# Side-chain edits in a nanobody directed at a Lactobacillales cation transporter

A phenylalanine on a β-strand, with helices and loops alongside, marks the binding site on the target, a predicted Co/Zn/Cd cation transporter from Lactobacillales. The binder is a 116-residue nanobody.

Target sequence: MYVDPIISIGITLFFIQLSIKELKAAILELTFSTSKEELRETIMTIVEKELRAEEVVNFVLRTAKVGNQVIVELDVVILPATPLDTVGRQDTLRERLNRAISQQISGYFLWLNINFVGDIKWAL

Starting nanobody: EVQLVESGGGLVQPGRSLTLSCAASGFTLSNYNVGWYRQAPGKQRELVAAIRFRGTTYADSVKGRFTISRDNAKNSIYLQMNSLRPEDTALYYCAATKIGRTKKYWGQGTQVTVSS

The predicted pose of the binder on its target:
């Protein structure tokens, strides 16, 4: 008895199934980058609202998504002798932003980094 | 597509006034930091005036003489230049950066020449 054509067809279909699963995974990765853009806009709305209440000259928001983590880097440009020129006030703002962003991205772990700078060139 | 188009440049005598305009298309300026830059021959491009997330900024050399403004209904930015001096001679560029971003969009520039 020689190799059954049914076994050959079965092996071929199995490899096609694996290729389809790999393709589905790649497509999900691409559609997940669209989710990143929605997450950025959600975070931007929160950040703009919170910073508008402060004496902030400008800011730069960078977001990234790595697995189940959302990375937020925020550069905040302030003038000297403003309330935000103190670590205590800066820490209060960090806490507010961490809380507000975390509430809107439930299901992800937030990594928030905020830098306070006096010159716009350091926000680039 | 984001586009910025400057107009209103020209040759003017010292002491006179000129208004530059910048029309934006492909985006709404209300969510942008906007400004005017200039570059004289042989010099680096410098900030002249900007409307930022909070407040406005002017270069020291133009304070009290130049006024930046924005008309969101016309999606346009203006630079009113009064008491023009020969050292104001430059190519003037309109620029915009979306609030929270770093990518800067530039216009093509409009020449302002202040000469007797």
């Amino acid at each position: 008895m020689y190799v059954d054509p049914i076994i050959s067809i079965g092996i071929t279909l199995f490899f096609i199934q694996l290729s389809i699963k790999e393709l589905k995974a790649a497509i999900l990765e691409l559609t997940f980058s669209t989710s990143k853009e929605e997450l950025r806009e959600t975070i931007m709305t929160i950040v703009e609202k919170e910073l508008r209440a402060e004496e902030v000259v400008n800011f730069v928001l960078r977001t990234a998504k790595v697995g189940n983590q959302v990375i937020v880097e925020l550069d905040v440009v302030i003038l000297p002798a403003t309330p935000l020129d103190t670590v205590g006030r800066q820490d209060t703002l960090r806490e507010r932003l961490n809380r507000a962003i975390s509430q809107q991205i439930s299901g992800y772990f937030l990594w928030l980094n905020i830098n306070f700078v006096g010159d716009i060139k350091w926000a680039l | 597509e984001v586009q910025l188009v400057e107009s209103g440049g020209g040759l003017v005598q010292p002491g006179r006034s000129l208004t530059l305009s910048c029309a934006a298309s492909g985006f709404t300026l209300s969510n942008y930091n906007v400004g005017w830059y200039r570059q004289a021959p042989g010099k680096q491009r410098e900030l002249v005036a900007a409307i930022r997330f909070r407040g406005t900024t002017y270069a020291d050399s133009v304070k009290g003489r130049f006024t930046i403004s924005r008309d969101n209904a016309k999606n346009s930015i203006y630079l009113q230049m009064n008491s023009l001096r020969p050292e104001d001679t430059a190519l003037y560029y309109c620029a915009a950066t979306k609030i929270g971003r770093t990518k800067k969009y530039w216009g093509q520039g409009t020449q302002v020449t202040v000469s007797s």

Structures and outcomes alike are computed rather than measured, each effect coming from a comparison of predicted interfaces. Numbering runs sequentially along each chain and follows no antibody scheme. Every round edits the best nanobody so far, called the parent, which stays in place unless a variant improves on it.

Round 1. R101W replaces a CDR3 arginine that lies against target R40 despite their like charges. The edit is predicted to be strongly unfavorable for binding. No reliable pose emerges; the bulky indole may cost more than removing the repulsion gains.

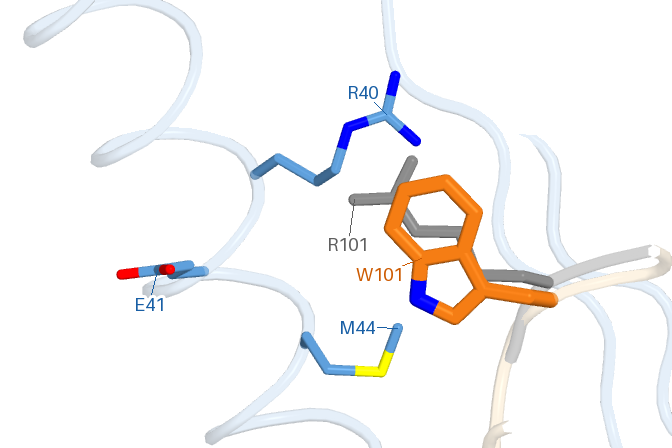
R101W near target R40, E41 and M44, with the old side chain gray, the new one orange and target residues blue. Dashes in these pictures mark polar contacts in a single prediction; the description keeps to bonds found in a majority of the models.

Round 2. N33T+I99E+G100L alters a CDR1 hydrogen bond to target N58, an isoleucine touching target M44 and F59, and a glycine whose backbone pairs with target F59 and L61. Its modelled effect is to reduce binding sharply. The nanobody has no dependable placement. Charge on a hydrophobic patch or crowding at the strand could be responsible, but the edits cannot be separated.

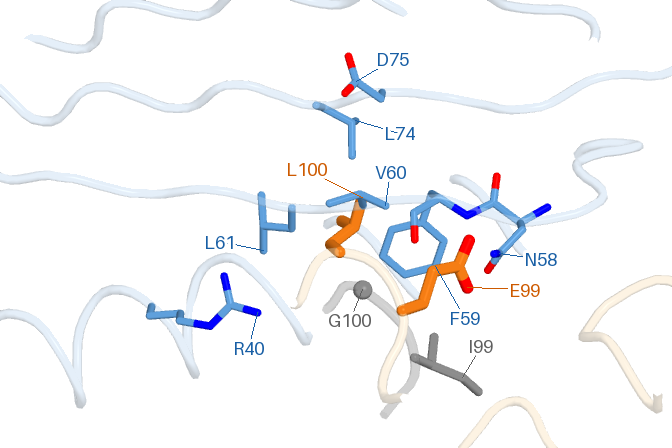
G100L and I99E, overlaid on the parent's pose, with target N58, F59, V60 and L61.

Round 3. F53S removes a CDR2 ring nestled among target E48, L51, R52, V56, V57 and F59. The computed verdict is highly detrimental. No convincing complex forms, probably because a small polar serine cannot fill this hollow between helix and strand.

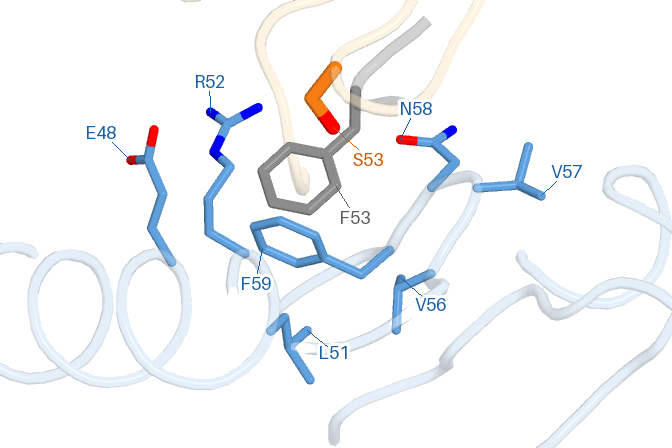
F53S, overlaid on the parent's pose, among target E48, L51, R52, V56 and F59.

Round 4. F53G deletes the same side chain, from a residue whose backbone also hydrogen-bonds to target R52 and V57. Relative to the parent, it greatly weakens the predicted association. The pose is again uncertain. Glycine and serine could both make those backbone bonds, so the ring itself appears necessary.

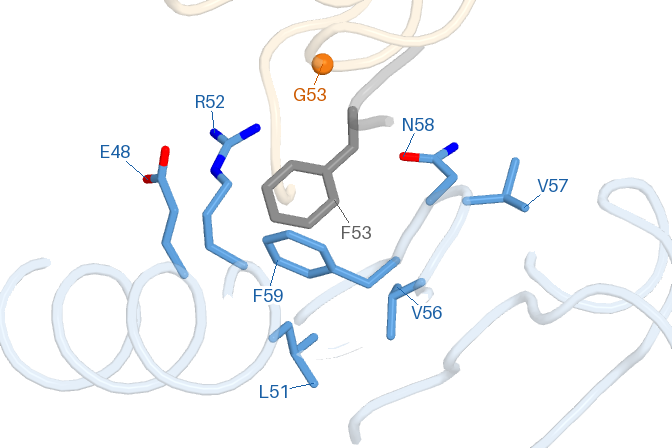
F53G, overlaid on the parent's pose, among target L51, R52, V57 and F59.

Round 5. R54V replaces a CDR2 arginine that rests on target E55 and V56, hydrogen-bonds to the backbone of target R52 and E54, and pairs its own backbone with target V57. Swapped into the parent, it severely impairs modelled binding. Its contacts cannot be assigned, but valine plausibly lacks the reach and charge that suit this acidic loop.

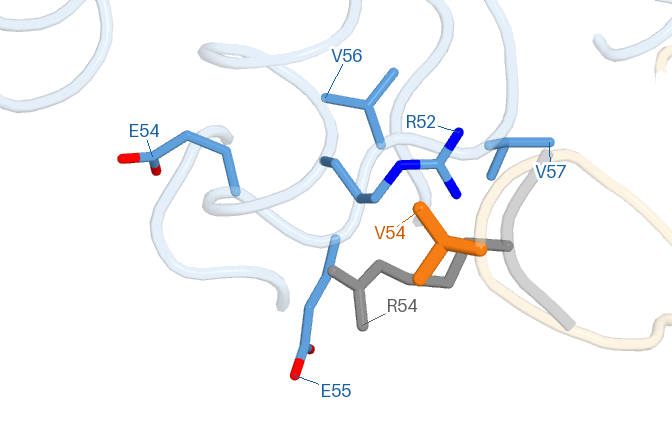
R54V beside target R52, E54, E55, V56 and V57.

Round 6. R54N+G100A+R101W changes the arginine on that loop, the strand-pairing glycine and the arginine beside target R40. The combination is predicted to be very unfavorable for binding, with no settled pose. R101W alone is already damaging, so little follows about the other two edits.

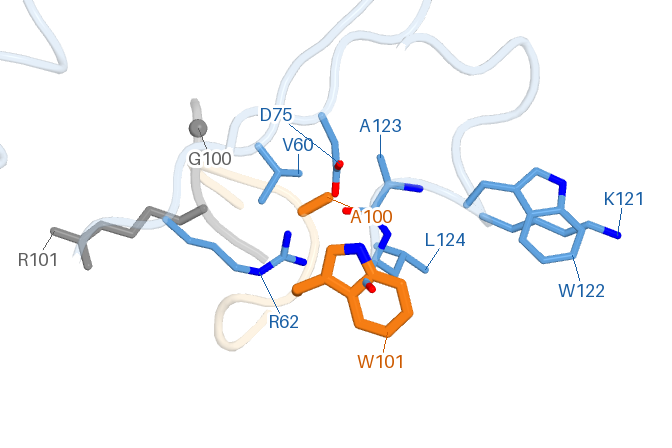
R101W and G100A, overlaid on the parent's pose, with target V60, R62, D75 and W122.

Round 7. I99Y replaces the CDR3 isoleucine touching target M44 and F59. Its effect is to boost predicted binding, and the variant becomes the parent. The tyrosine touches only F59, suggesting that an aromatic partner for that ring outweighs the M44 contact.

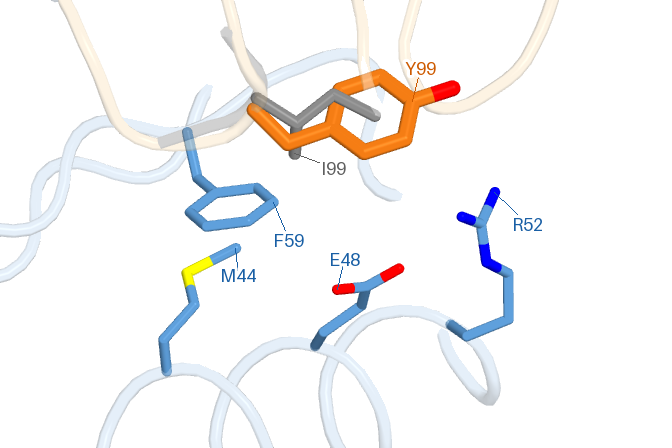
I99Y with target M44, E48, R52 and F59.

Round 8. N33L+R52L+G100L changes the partner of target N58, a CDR2 arginine lying on target V57 and I120, and the glycine, whose backbone now bonds to target R40 as well as F59 and L61. The variant is computed to be severely detrimental. It cannot be placed reliably. As in round 2, binder N33 and G100 change together, casting suspicion on both without isolating either.

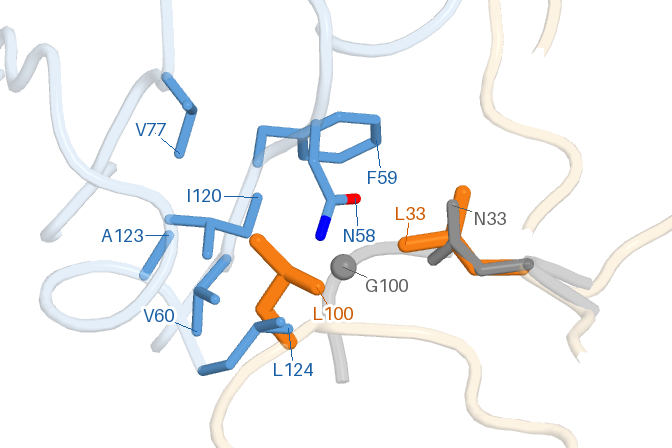
G100L and N33L, overlaid on the parent's pose, with target N58, F59 and V60.

Round 9. R52L+Y99T+R101K replaces the arginine on target V57 and I120, the tyrosine on target F59 and the arginine against target R40. Relative to the parent, the set strengthens the modelled association and is carried forward. Binder L52 contacts target V57, A123 and L124, and framework L47 also gains contact with L124. Binder T99 still meets F59, while K101 stays near R40 without pressing against it. Better hydrophobic packing at the target's C-terminal end is a plausible cause, though this round isolates no edit.

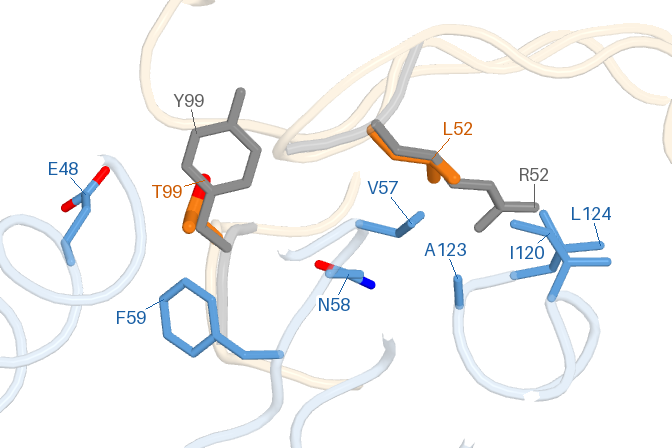
R52L and Y99T with target V57, F59, I120, A123 and L124.

Round 10. K101P replaces the lysine close to target R40. Introduced into the parent, it is expected to impair binding heavily. No trustworthy pose remains. Proline restricts the backbone and may distort the neighboring binder G100, which pairs with the target strand.

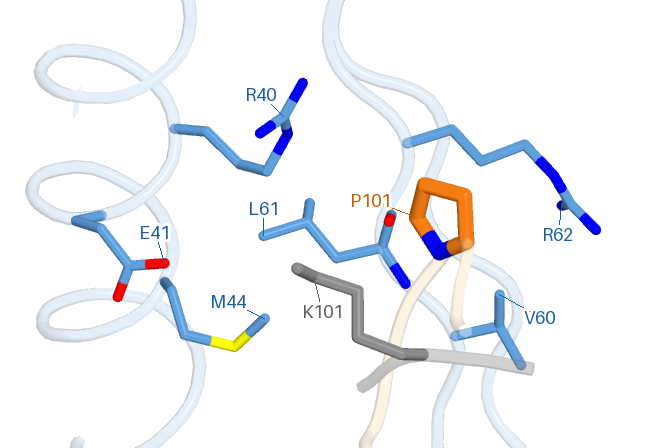
K101P, overlaid on the parent's pose, near target R40, M44, V60 and L61.

Round 11. L52R restores arginine where leucine touches target V57, A123 and L124. The reversal is strongly unfavorable for predicted binding, and the complex becomes poorly defined. This isolates the value of leucine in the present parent, probably as a better match for a nonpolar patch, although earlier parents accommodate arginine.

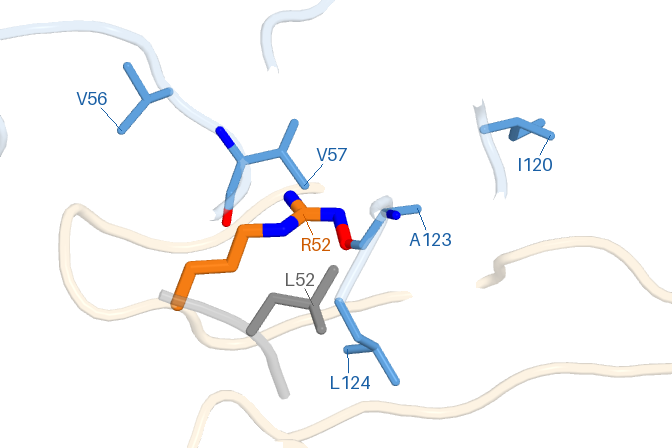
L52R beside target V57, I120, A123 and L124.

Round 12. F53L+R54E+T99V alters the ring in the hollow, the arginine on target E55 and V56, and the threonine on target F59. Together they reduce computed binding drastically, leaving no clear pose. Leucine may underfill the hollow and glutamate may repel the acidic loop, but each edit's share is unknown.

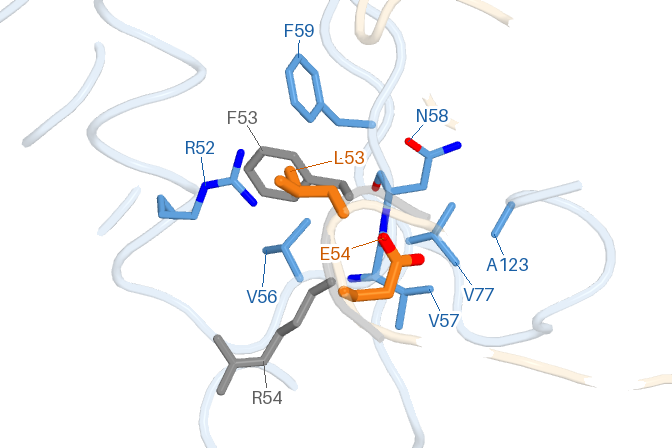
F53L and R54E, overlaid on the parent's pose, with target R52, V56, V57 and F59.

Round 13. K101F removes the positive charge near target R40. The predicted verdict is inconsequential, and the parent keeps lysine. The phenylalanine lies against target R40 and M44, contacts that bring no evident gain. The position seems to accept varied side chains, with tryptophan, tried in an earlier parent, perhaps too large and proline too constrained.

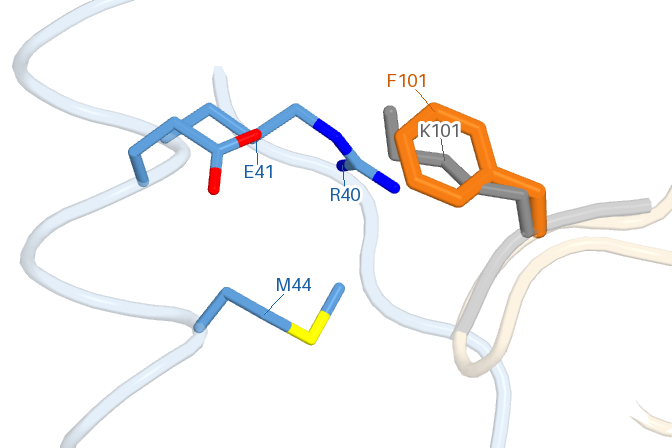
K101F near target R40, E41 and M44.

Round 14. L52H+R54K+G100Q changes the leucine on the nonpolar patch, the arginine on the acidic loop and the glycine bonded to target L61. Compared with the parent, the modelled association is far weaker. No firm placement is found, and the cause is unresolved. Every variant lacking binder G100 has fared badly, consistent with tight space at the strand, but each carries other edits.

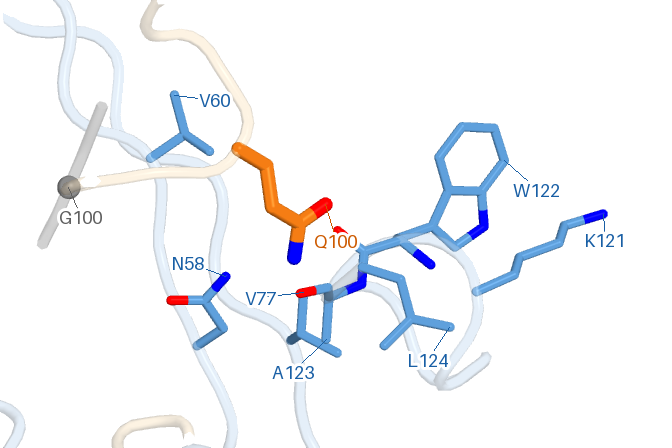
G100Q, overlaid on the parent's pose, with target N58, V60, W122 and L124.

Round 15. T99Y returns tyrosine to the position where threonine touches target F59. Swapped into the parent, it boosts predicted binding and is retained. The contact partner is unchanged, so the gain may reflect a broader, aromatic surface against F59. This agrees with round 7 and suggests that round 9 improves despite Y99T.

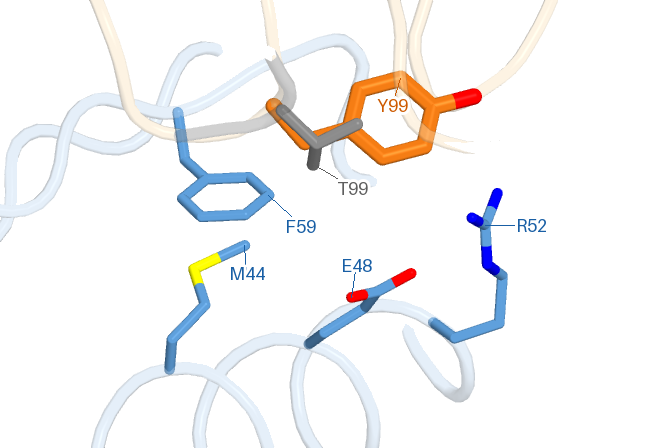
T99Y with target M44, E48, R52 and F59.

Round 16. K104I replaces a CDR3 lysine that only grazes target L124. The edit is computed to be highly unfavorable for binding, so lysine stays. The isoleucine makes no consistent target contact, binder L47 loses target L124, and binder L52 loses target A123. The lysine's own slight contact does not explain so large an effect, which may arise indirectly through a shift in the loop or the pose.

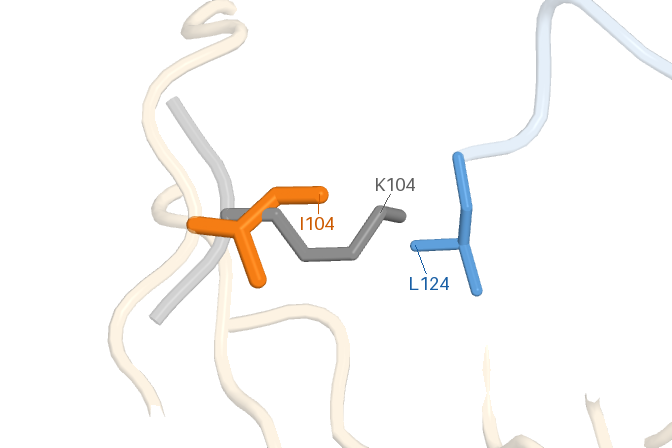
K104I with target L124.

The best design is the round 15 variant, which carries R52L+I99Y+R101K relative to the start. It is predicted to bind far better than the starting nanobody, and its interface is modelled with confidence.

Final nanobody: EVQLVESGGGLVQPGRSLTLSCAASGFTLSNYNVGWYRQAPGKQRELVAAILFRGTTYADSVKGRFTISRDNAKNSIYLQMNSLRPEDTALYYCAATKYGKTKKYWGQGTQVTVSS

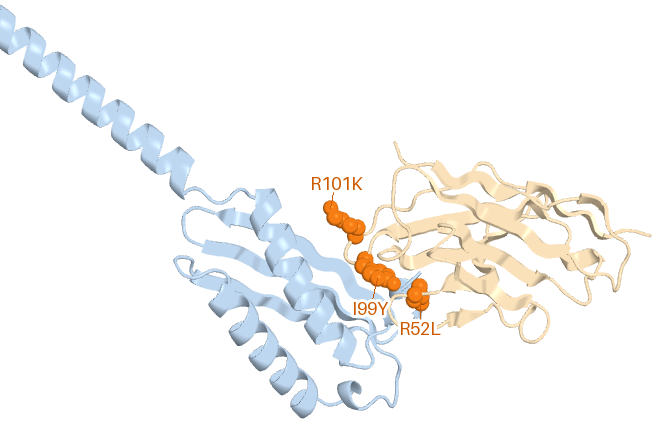
The whole final complex, with the target pale blue, the binder pale orange and side chains that differ from the start as orange spheres.

The predictions favor a binder that pairs with the target's strand and packs nonpolar side chains around it. Binder F53, R54 and G100 supply backbone hydrogen bonds to target V57, F59 and L61. The preferred side chains are phenylalanine at 53 for the hollow between helix and strand, tyrosine at 99 against target F59, leucine at 52 on target V57, A123 and L124, and arginine at 54 along the acidic loop. Lysine at 104 is worth keeping despite its marginal contact. Keeping binder N33 and G100 looks prudent, though they change only in combinations, while binder L47 and T102 make contacts that remain untested. Position 101 takes lysine or phenylalanine about equally well. The predictions disfavor small residues at 53, valine at 54, a return to arginine at 52, tryptophan or proline at 101, and isoleucine at 104.